# Mutating a minibinder against acyl carrier protein

The target is acyl carrier protein from Burkholderiaceae.

Target sequence: MEDHVNVFDALAGLIPQIAAIEIAEASLTRDTMLTGDLMLDSISLLSLMALTEERFGISFAEHTEEVADLATVGDAVDLVETLLAVKV

Starting binder sequence: SSKGRKLKEKIEDLADEAEELVEEGKEDKAEEVGERMEELIDEAAEILGEDHPVVKLQREALKLVAEMGSLSMMVPAIRFLRNDLKAALQ

This is the structural model for those sequences.
């Protein structure tokens, strides 16, 4: 229970902070596409990575190809959850 | 084109090299990696034009990660450059 921080809710809160377009947090789902739906560019993705690392105390340094291949919000959630599980 | 294909290969090589440097703890190589990334963006500008949106975006991305001074953040920046150029260069 406490191991499973609600990563989706946390990321859904961060994404509107860094996106160039206005995003309603409530409209986000796991299937929402980071570039195709949210129009996140390289700057926004780098900013999201930095905020995510700080929010969760994790590092993407050994997972950069996985980061580059993220397609959806759900993919990002899954990666963060994986990293949180290892962090314990 | 041949130039575009070779450029994509160079970017992929730099990303792989930078990731290896991160895994080896060689954070002092960040400046060198940034200079090599800038050279690759310059090559992209020769092909696409300096005003091309991808070139302009990637110069700003390099500026961001260079200011961070973090080799580990440069690796994803290089891979994002690869992705954007794959779309732009076909």
């Amino acid at each position: 229970m406490e191991d499973h921080v609600n990563v989706f809710d946390a990321l859904a809160g961060l994404i509107p902070q860094i996106a160039a377009i206005e995003i309603a947090e409530a409209s986000l789902t796991r299937d929402t596409m980071l570039t195709g739906d949210l129009m996140l560019d390289s700057i926004s993705l780098l900013s999201l990575m930095a905020l995510t690392e700080e929010r969760f105390g994790i590092s993407f340094a050994e997972h950069t190809e996985e980061v580059a291949d993220l397609a959806t919000v759900g993919d990002a959630v899954d990666l963060v959850e994986t990293l949180l599980a290892v962090k314990v | 084109s041949s130039k575009g294909r070779k450029l994509k290969e160079k970017i992929e090589d730099l990303a792989d090299e930078a990731e290896e440097l991160v895994e080896e703890g060689k954070e002092d190589k960040a400046e060198e990696v940034g200079e090599r990334m800038e050279e690759l963006i310059d090559e992209a500008a020769e092909i696409l034009g300096e005003d091309h949106p991808v070139v302009k975006l990637q110069r700003e991305a390099l500026k961001l990660v260079a200011e961070m001074g973090s080799l580990s953040m440069m690796v994803p920046a290089i891979r994002f450059l690869r992705n954007d150029l794959k779309a732009a260069l076909q």

All structures and outcomes here are computed predictions, untested by experiment.

## Step 1: V65M/S72E/R82E

In the starting binder, the first baseline, V65 on helix 3 rests against target L46. On helix 4, S72 grazes target A61 and R82 forms a salt bridge with target E65. With V65M/S72E/R82E in place, predicted binding falls sharply, and the mutations are dropped.

No reliable bound arrangement emerges. The new glutamates may be repelled by this acidic part of the target, but no mutation can be blamed individually.

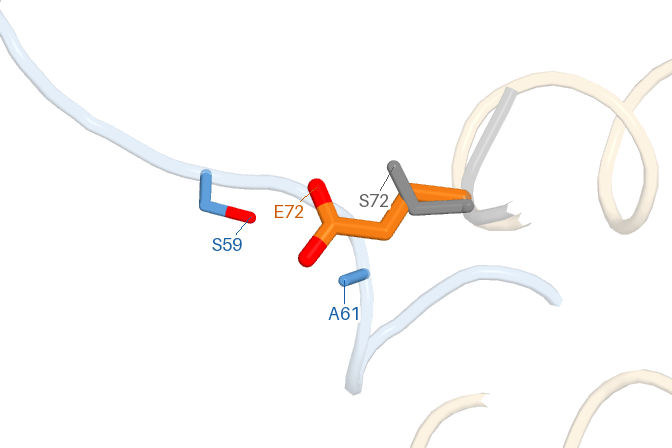
S72E is overlaid on the baseline pose near target S59 and A61, with the old side chain gray, the new one orange and target residues blue. Only one of the repeated predictions is pictured each time, with dashes for its possible hydrogen bonds; the text follows the consensus of the predictions, so the two can differ.

## Step 2: L64I

Binder L64, on helix 3, lies against target L46. The L64I variant is predicted to engage the target about as strongly as the baseline does, so leucine stays.

Isoleucine meets target I43 instead, as does binder E60, while binder L57 loses target S42 and binder V65 loses target L46. The gains and losses appear to cancel.

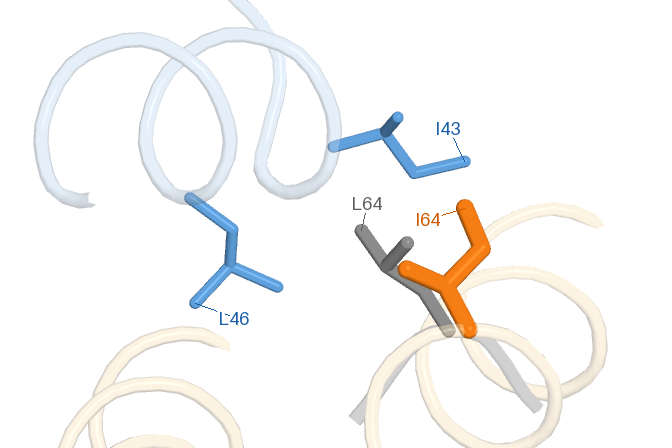
L64I is shown with target I43 and L46.

## Step 3: L57M/E60L/M73Y

On binder helix 3, L57 contacts target D41, S42 and I43, and E60 brushes I43. Binder M73, on helix 4, covers target L46 and M49. Carrying L57M/E60L/M73Y, the binder is expected to attach far less firmly, and the baseline stands.

The variant cannot be placed with confidence, leaving no contacts to explain the loss.

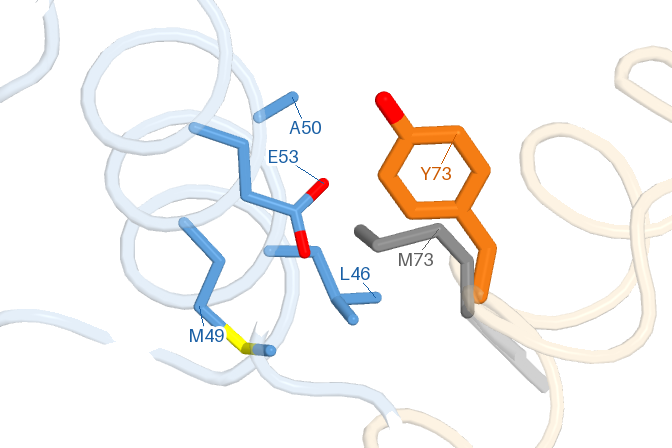
M73Y is overlaid on the baseline pose beside target L46, M49, A50 and E53.

## Step 4: M73I/R79N/R82N

Binder M73 touches target L46 and M49. Further along helix 4, R79 hydrogen-bonds to target T64 and lies along E65 and A68, and both R79 and R82 pair with the charge of E65. With M73I/R79N/R82N in place, computed binding drops steeply, and the set is discarded.

The bound pose is uncertain. Removing both positive charges facing target E65 is a plausible cause, though the isoleucine may contribute.

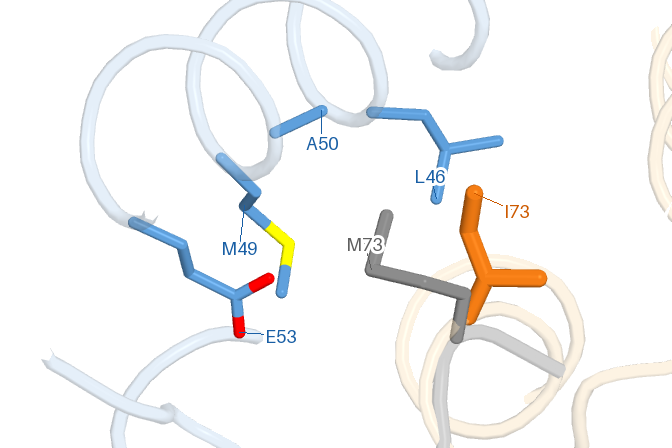
M73I is superimposed on the baseline pose near target L46, M49, A50 and E53.

## Step 5: P76L

Binder P76, in helix 4, sits against target L46, M49 and T64. The P76L variant is predicted to engage the target far more strongly and becomes the baseline.

Leucine keeps target M49 and T64 and exchanges L46 for V67. Some packing lapses elsewhere, including that of binder L64 on target L46 and binder F80 on target M49. The larger nonpolar side chain probably fills the space between the target's helices better, and replacing proline may also steady the binder's helix.

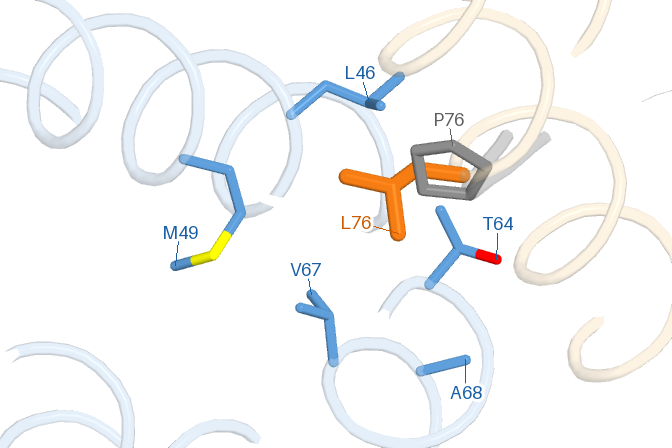
P76L is shown among target L46, M49, T64, V67 and A68.

## Step 6: D84A

Binder D84, late in helix 4, hydrogen-bonds to target S42. Carrying D84A, the binder is expected to hold much less firmly, so aspartate is retained.

Alanine makes no lasting contact with the target. It probably leaves the serine hydroxyl short of a partner and is too small to offer anything in return.

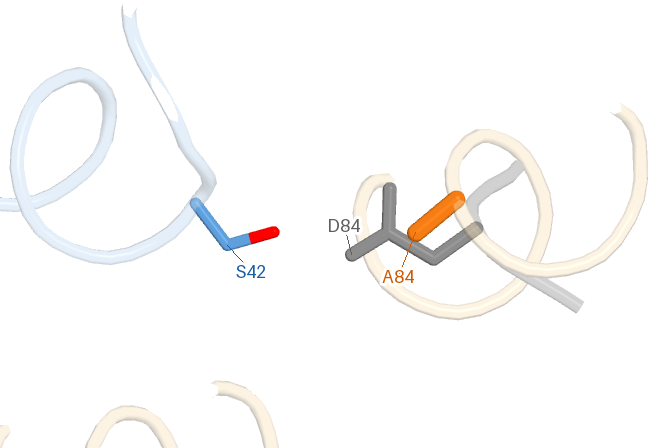
D84A is shown opposite target S42.

## Step 7: E23N

Binder E23, on helix 1, only skims target E62. With E23N in place, predicted binding stays about level, and the baseline is unchanged.

Asparagine skims the same residue. The two acids seem too loosely associated for removal of a charge to matter.

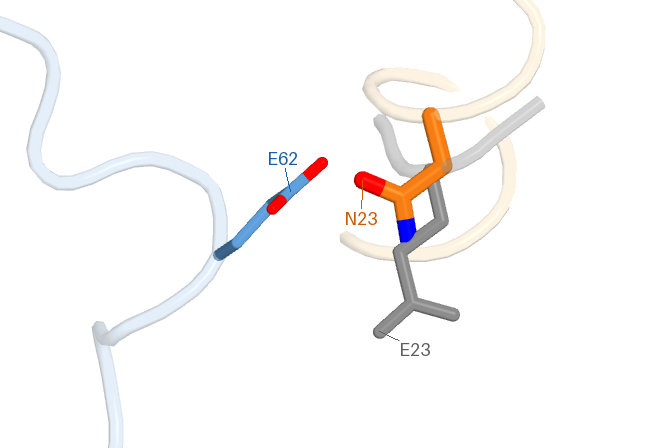
E23N is shown near target E62.

## Step 8: L64K

In the current baseline, binder L64 leans on target I43. The L64K variant is modelled as engaging the target about equally well and is not kept.

Lysine still meets target I43, while binder M68 replaces V65 against target L46. The hydrocarbon stem of lysine can probably stand in for leucine here.

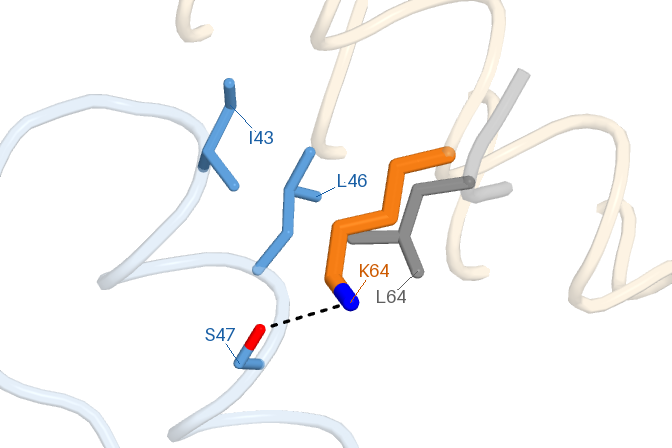
L64K is shown with target I43, L46 and S47.

## Step 9: M73Y

Binder M73 now rests on target M49 and A50. Carrying M73Y, the binder is predicted to attach with much the same firmness, and methionine remains.

Tyrosine lies against target M49, A50 and E53, hydrogen-bonding to E53 and to the backbone of the other two. Binder L64 regains target L46, but binder L76 loses target M49. The new bonds may only repay that loss and the cost of taking polar groups out of water.

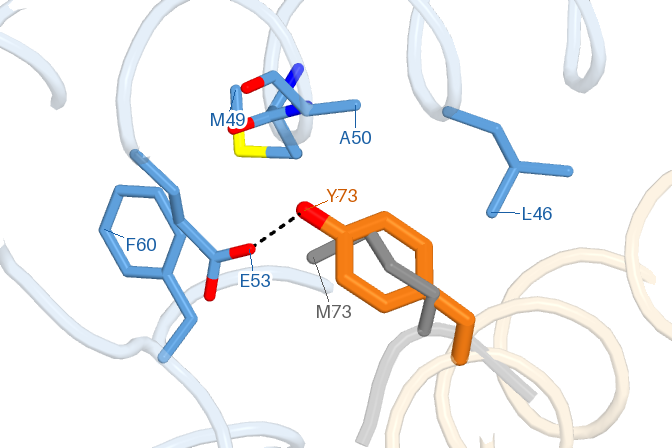
M73Y is shown with target L46, M49, A50, E53 and F60.

## Step 10: R79N

Binder R79 stretches across target T64, E65 and A68, with a hydrogen bond to T64 and a salt bridge to E65. With R79N in place, modelled binding falls, so arginine stays.

Asparagine preserves only the contacts with target T64. Binder R82 takes up a salt bridge to target E65 and binder N83 bonds to target D69, apparently without making up for the reach and charge lost at position 79.

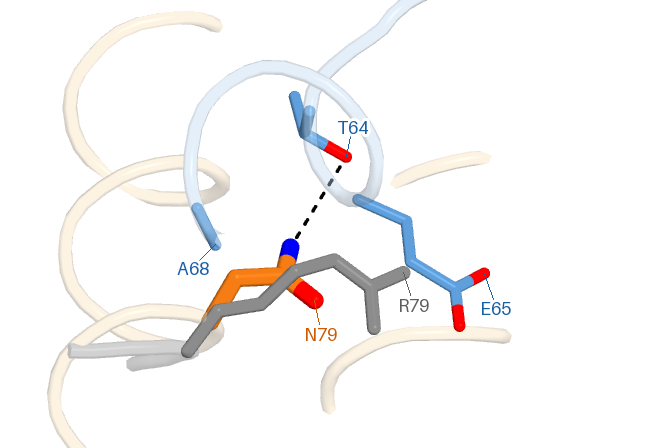
R79N is shown beside target T64, E65 and A68.

## Step 11: S72V/R79K/D84Y

Binder S72 touches target A61, binder R79 spans target T64, E65 and A68, and binder D84 bonds to target S42. The S72V/R79K/D84Y variant is predicted to bind about as strongly as the baseline and is not adopted.

Lysine reproduces the contacts of arginine, and valine adds target F60. Tyrosine gives up the hydrogen bond and merely brushes target L40, D41 and S42, while binder L57 gains target S42 and binder R82 pairs with target E65. The bond lost in step 6 is thus dispensable in this setting, perhaps because the added contacts or the bulk of tyrosine compensate.

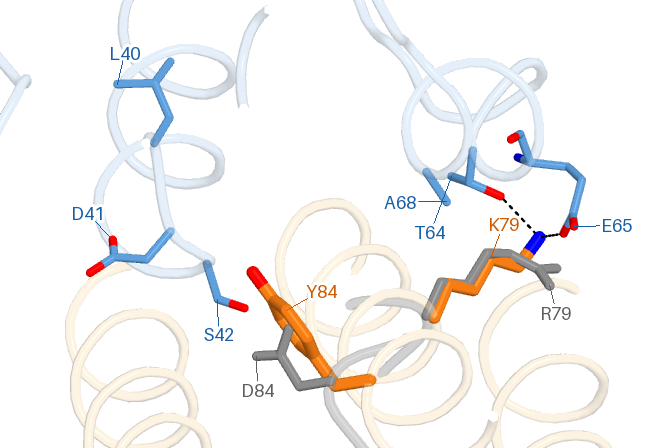
R79K and D84Y are shown with target L40, D41, S42, T64, E65 and A68.

## Step 12: L76T/A77L/F80Q

In the middle of binder helix 4, L76 contacts target M49, T64 and V67, A77 meets target L46, and F80 covers target S42, L45, L46 and A68. Carrying L76T/A77L/F80Q, the binder is expected to attach far more weakly, and the baseline holds.

No dependable pose is found. Threonine and glutamine probably suit this greasy surface poorly, and leucine may crowd position 77, but their effects cannot be separated.

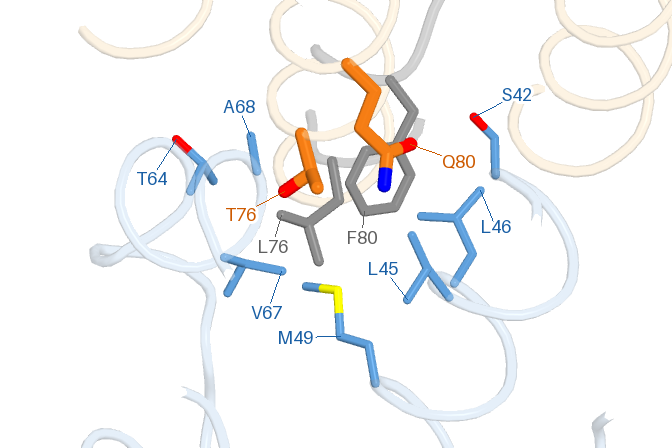
L76T and F80Q are overlaid on the baseline pose among target S42, L45, L46, M49, T64, V67 and A68.

## Step 13: E39D

Binder E39, on helix 2, has no persistent contact with the target. With E39D in place, computed binding is essentially unchanged, and glutamate stays.

Aspartate also makes no contact, and shortening an acid away from the interface presumably alters little.

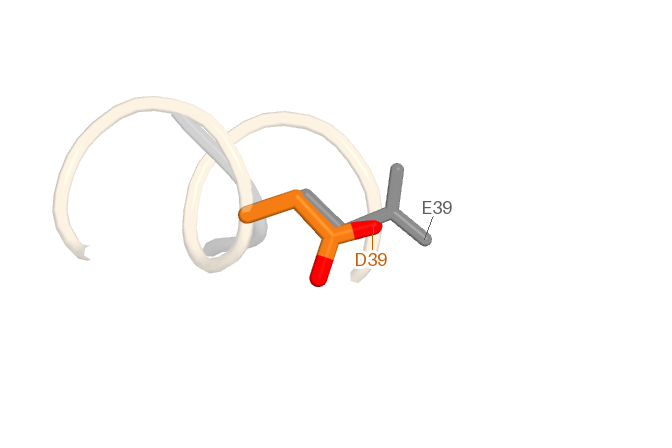
E39D is shown with no target residue close enough to draw.

## Step 14: E19A

Binder E19, on helix 1, hydrogen-bonds to target T64. The E19A variant is predicted to engage the target about as well as the baseline, which is retained.

Alanine hardly reaches T64, while binder L64 picks up target L46. The lost bond may be worth little because binder R79 also bonds to that threonine.

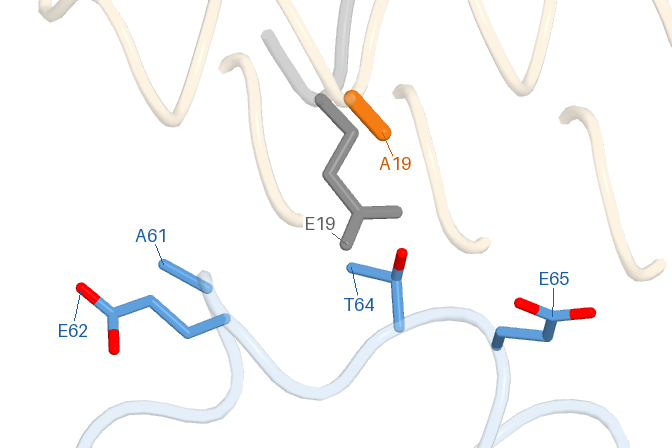
E19A is shown near target A61, E62, T64 and E65.

## Step 15: S72H/M73Y/L89M

Binder S72 touches target A61, binder M73 rests on target M49 and A50, and L89, at the end of helix 4, has no stable target contact. Carrying S72H/M73Y/L89M, the binder is expected to attach more firmly, and this variant becomes the baseline.

Histidine keeps target A61 and hydrogen-bonds to target E53, while tyrosine repeats its contacts from step 9. Binder M89 remains unengaged, binder L64 moves from target I43 to L46, and binder L76 loses target M49. Since M73Y alone is neutral, histidine may supply the gain, alone or by sharing E53 with tyrosine, but no variant isolates it.

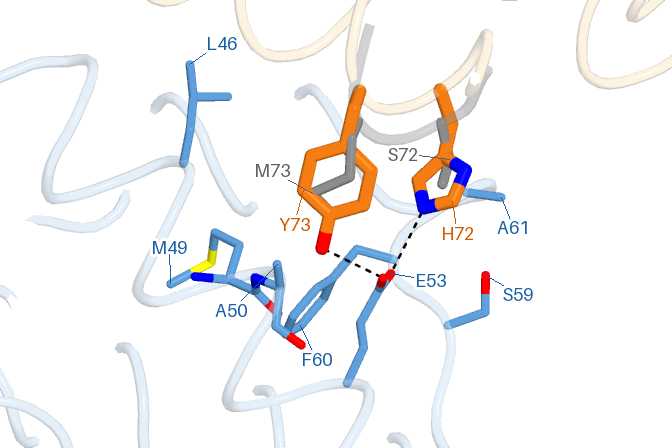
S72H and M73Y are shown with target L46, M49, A50, E53, S59, F60 and A61.

## Step 16: N83V

Binder N83, on helix 4, hydrogen-bonds to the backbone of target A68. With N83V in place, predicted binding declines, so asparagine is kept.

Valine scarcely meets A68, and binder A77 loses target L46. The likely cause is that a nonpolar side chain cannot replace the bond to the backbone.

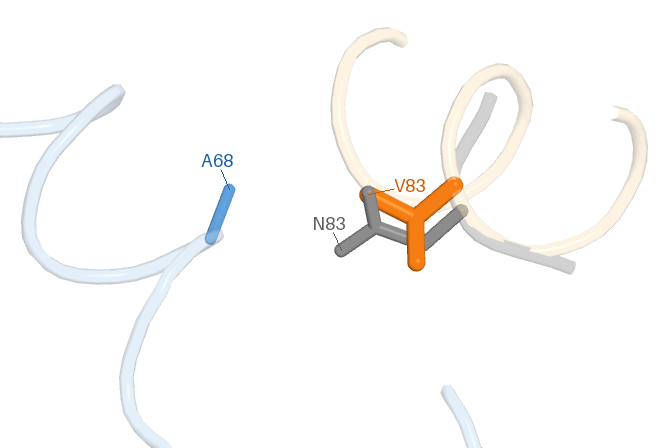
N83V is shown beside target A68.

## Step 17: L64K

Binder L64 now lies against target L46. The L64K variant is computed to engage the target about as strongly as the baseline and is set aside.

Lysine keeps L46 and adds packing and a hydrogen bond with target S47. That bond probably competes with water and so yields little.

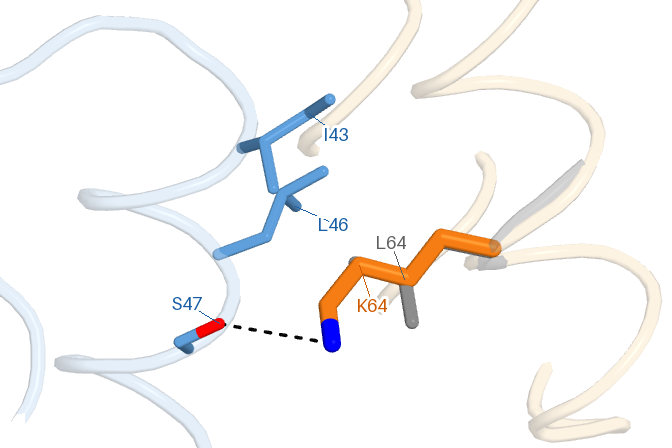
L64K is shown alongside target I43, L46 and S47.

## Step 18: Y73M

Binder Y73 packs and hydrogen-bonds along target M49, A50 and E53. Carrying Y73M, the binder is predicted to attach about as firmly, and tyrosine stays.

Methionine contacts target L46 and A50. Binder H72 settles against target E53, binder L76 regains target M49, and binder L64 regains target I43. Packing seems to substitute for the lost bonds, which further suggests that tyrosine is not the main source of the gain in step 15.

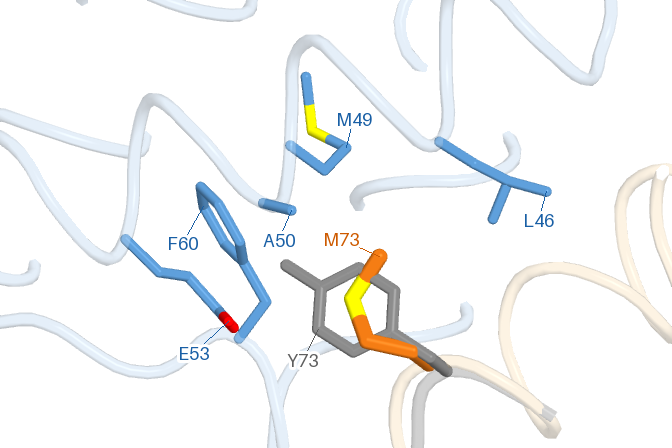
Y73M is shown with target L46, M49, A50, E53 and F60.

## The final design and what the target favors

The best design is that of step 15, carrying S72H/M73Y/P76L/L89M. It has a confidently modelled interface and is predicted to bind far better than the starting binder.

Final sequence: SSKGRKLKEKIEDLADEAEELVEEGKEDKAEEVGERMEELIDEAAEILGEDHPVVKLQREALKLVAEMGSLHYMVLAIRFLRNDLKAAMQ

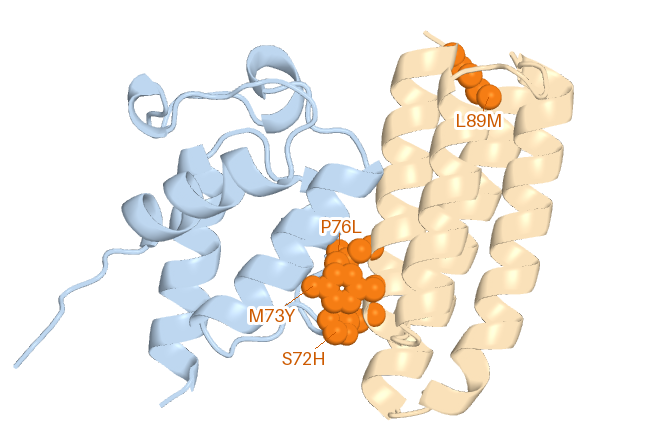
The final complex is shown with the target pale blue, the binder pale orange and side chains that differ from the start as orange spheres.

The predictions favor an interface carried by binder helix 4, with a nonpolar center facing target L45, L46 and V67. Leucine at binder position 76 gives the clearest gain. Small A77 and aromatic F80 complete this center, although they are changed only as part of a group.

Around it, the predictions favor polar partners: a long, positive side chain at binder position 79 for target T64 and E65, asparagine at 83 for the backbone of target A68, aspartate at 84 for target S42, and probably histidine at 72 for target E53. Tyrosine at 84 is tolerated in the one combination tried. Binder position 73 accepts methionine or tyrosine, position 64 accepts leucine, isoleucine or lysine, and the mutations at 19, 23 and 39 matter little.

The changes to avoid, by these predictions, are proline at 76, asparagine at 79, valine at 83 and alanine at 84, along with combinations that make the center polar or add negative charge opposite the target's acidic residues.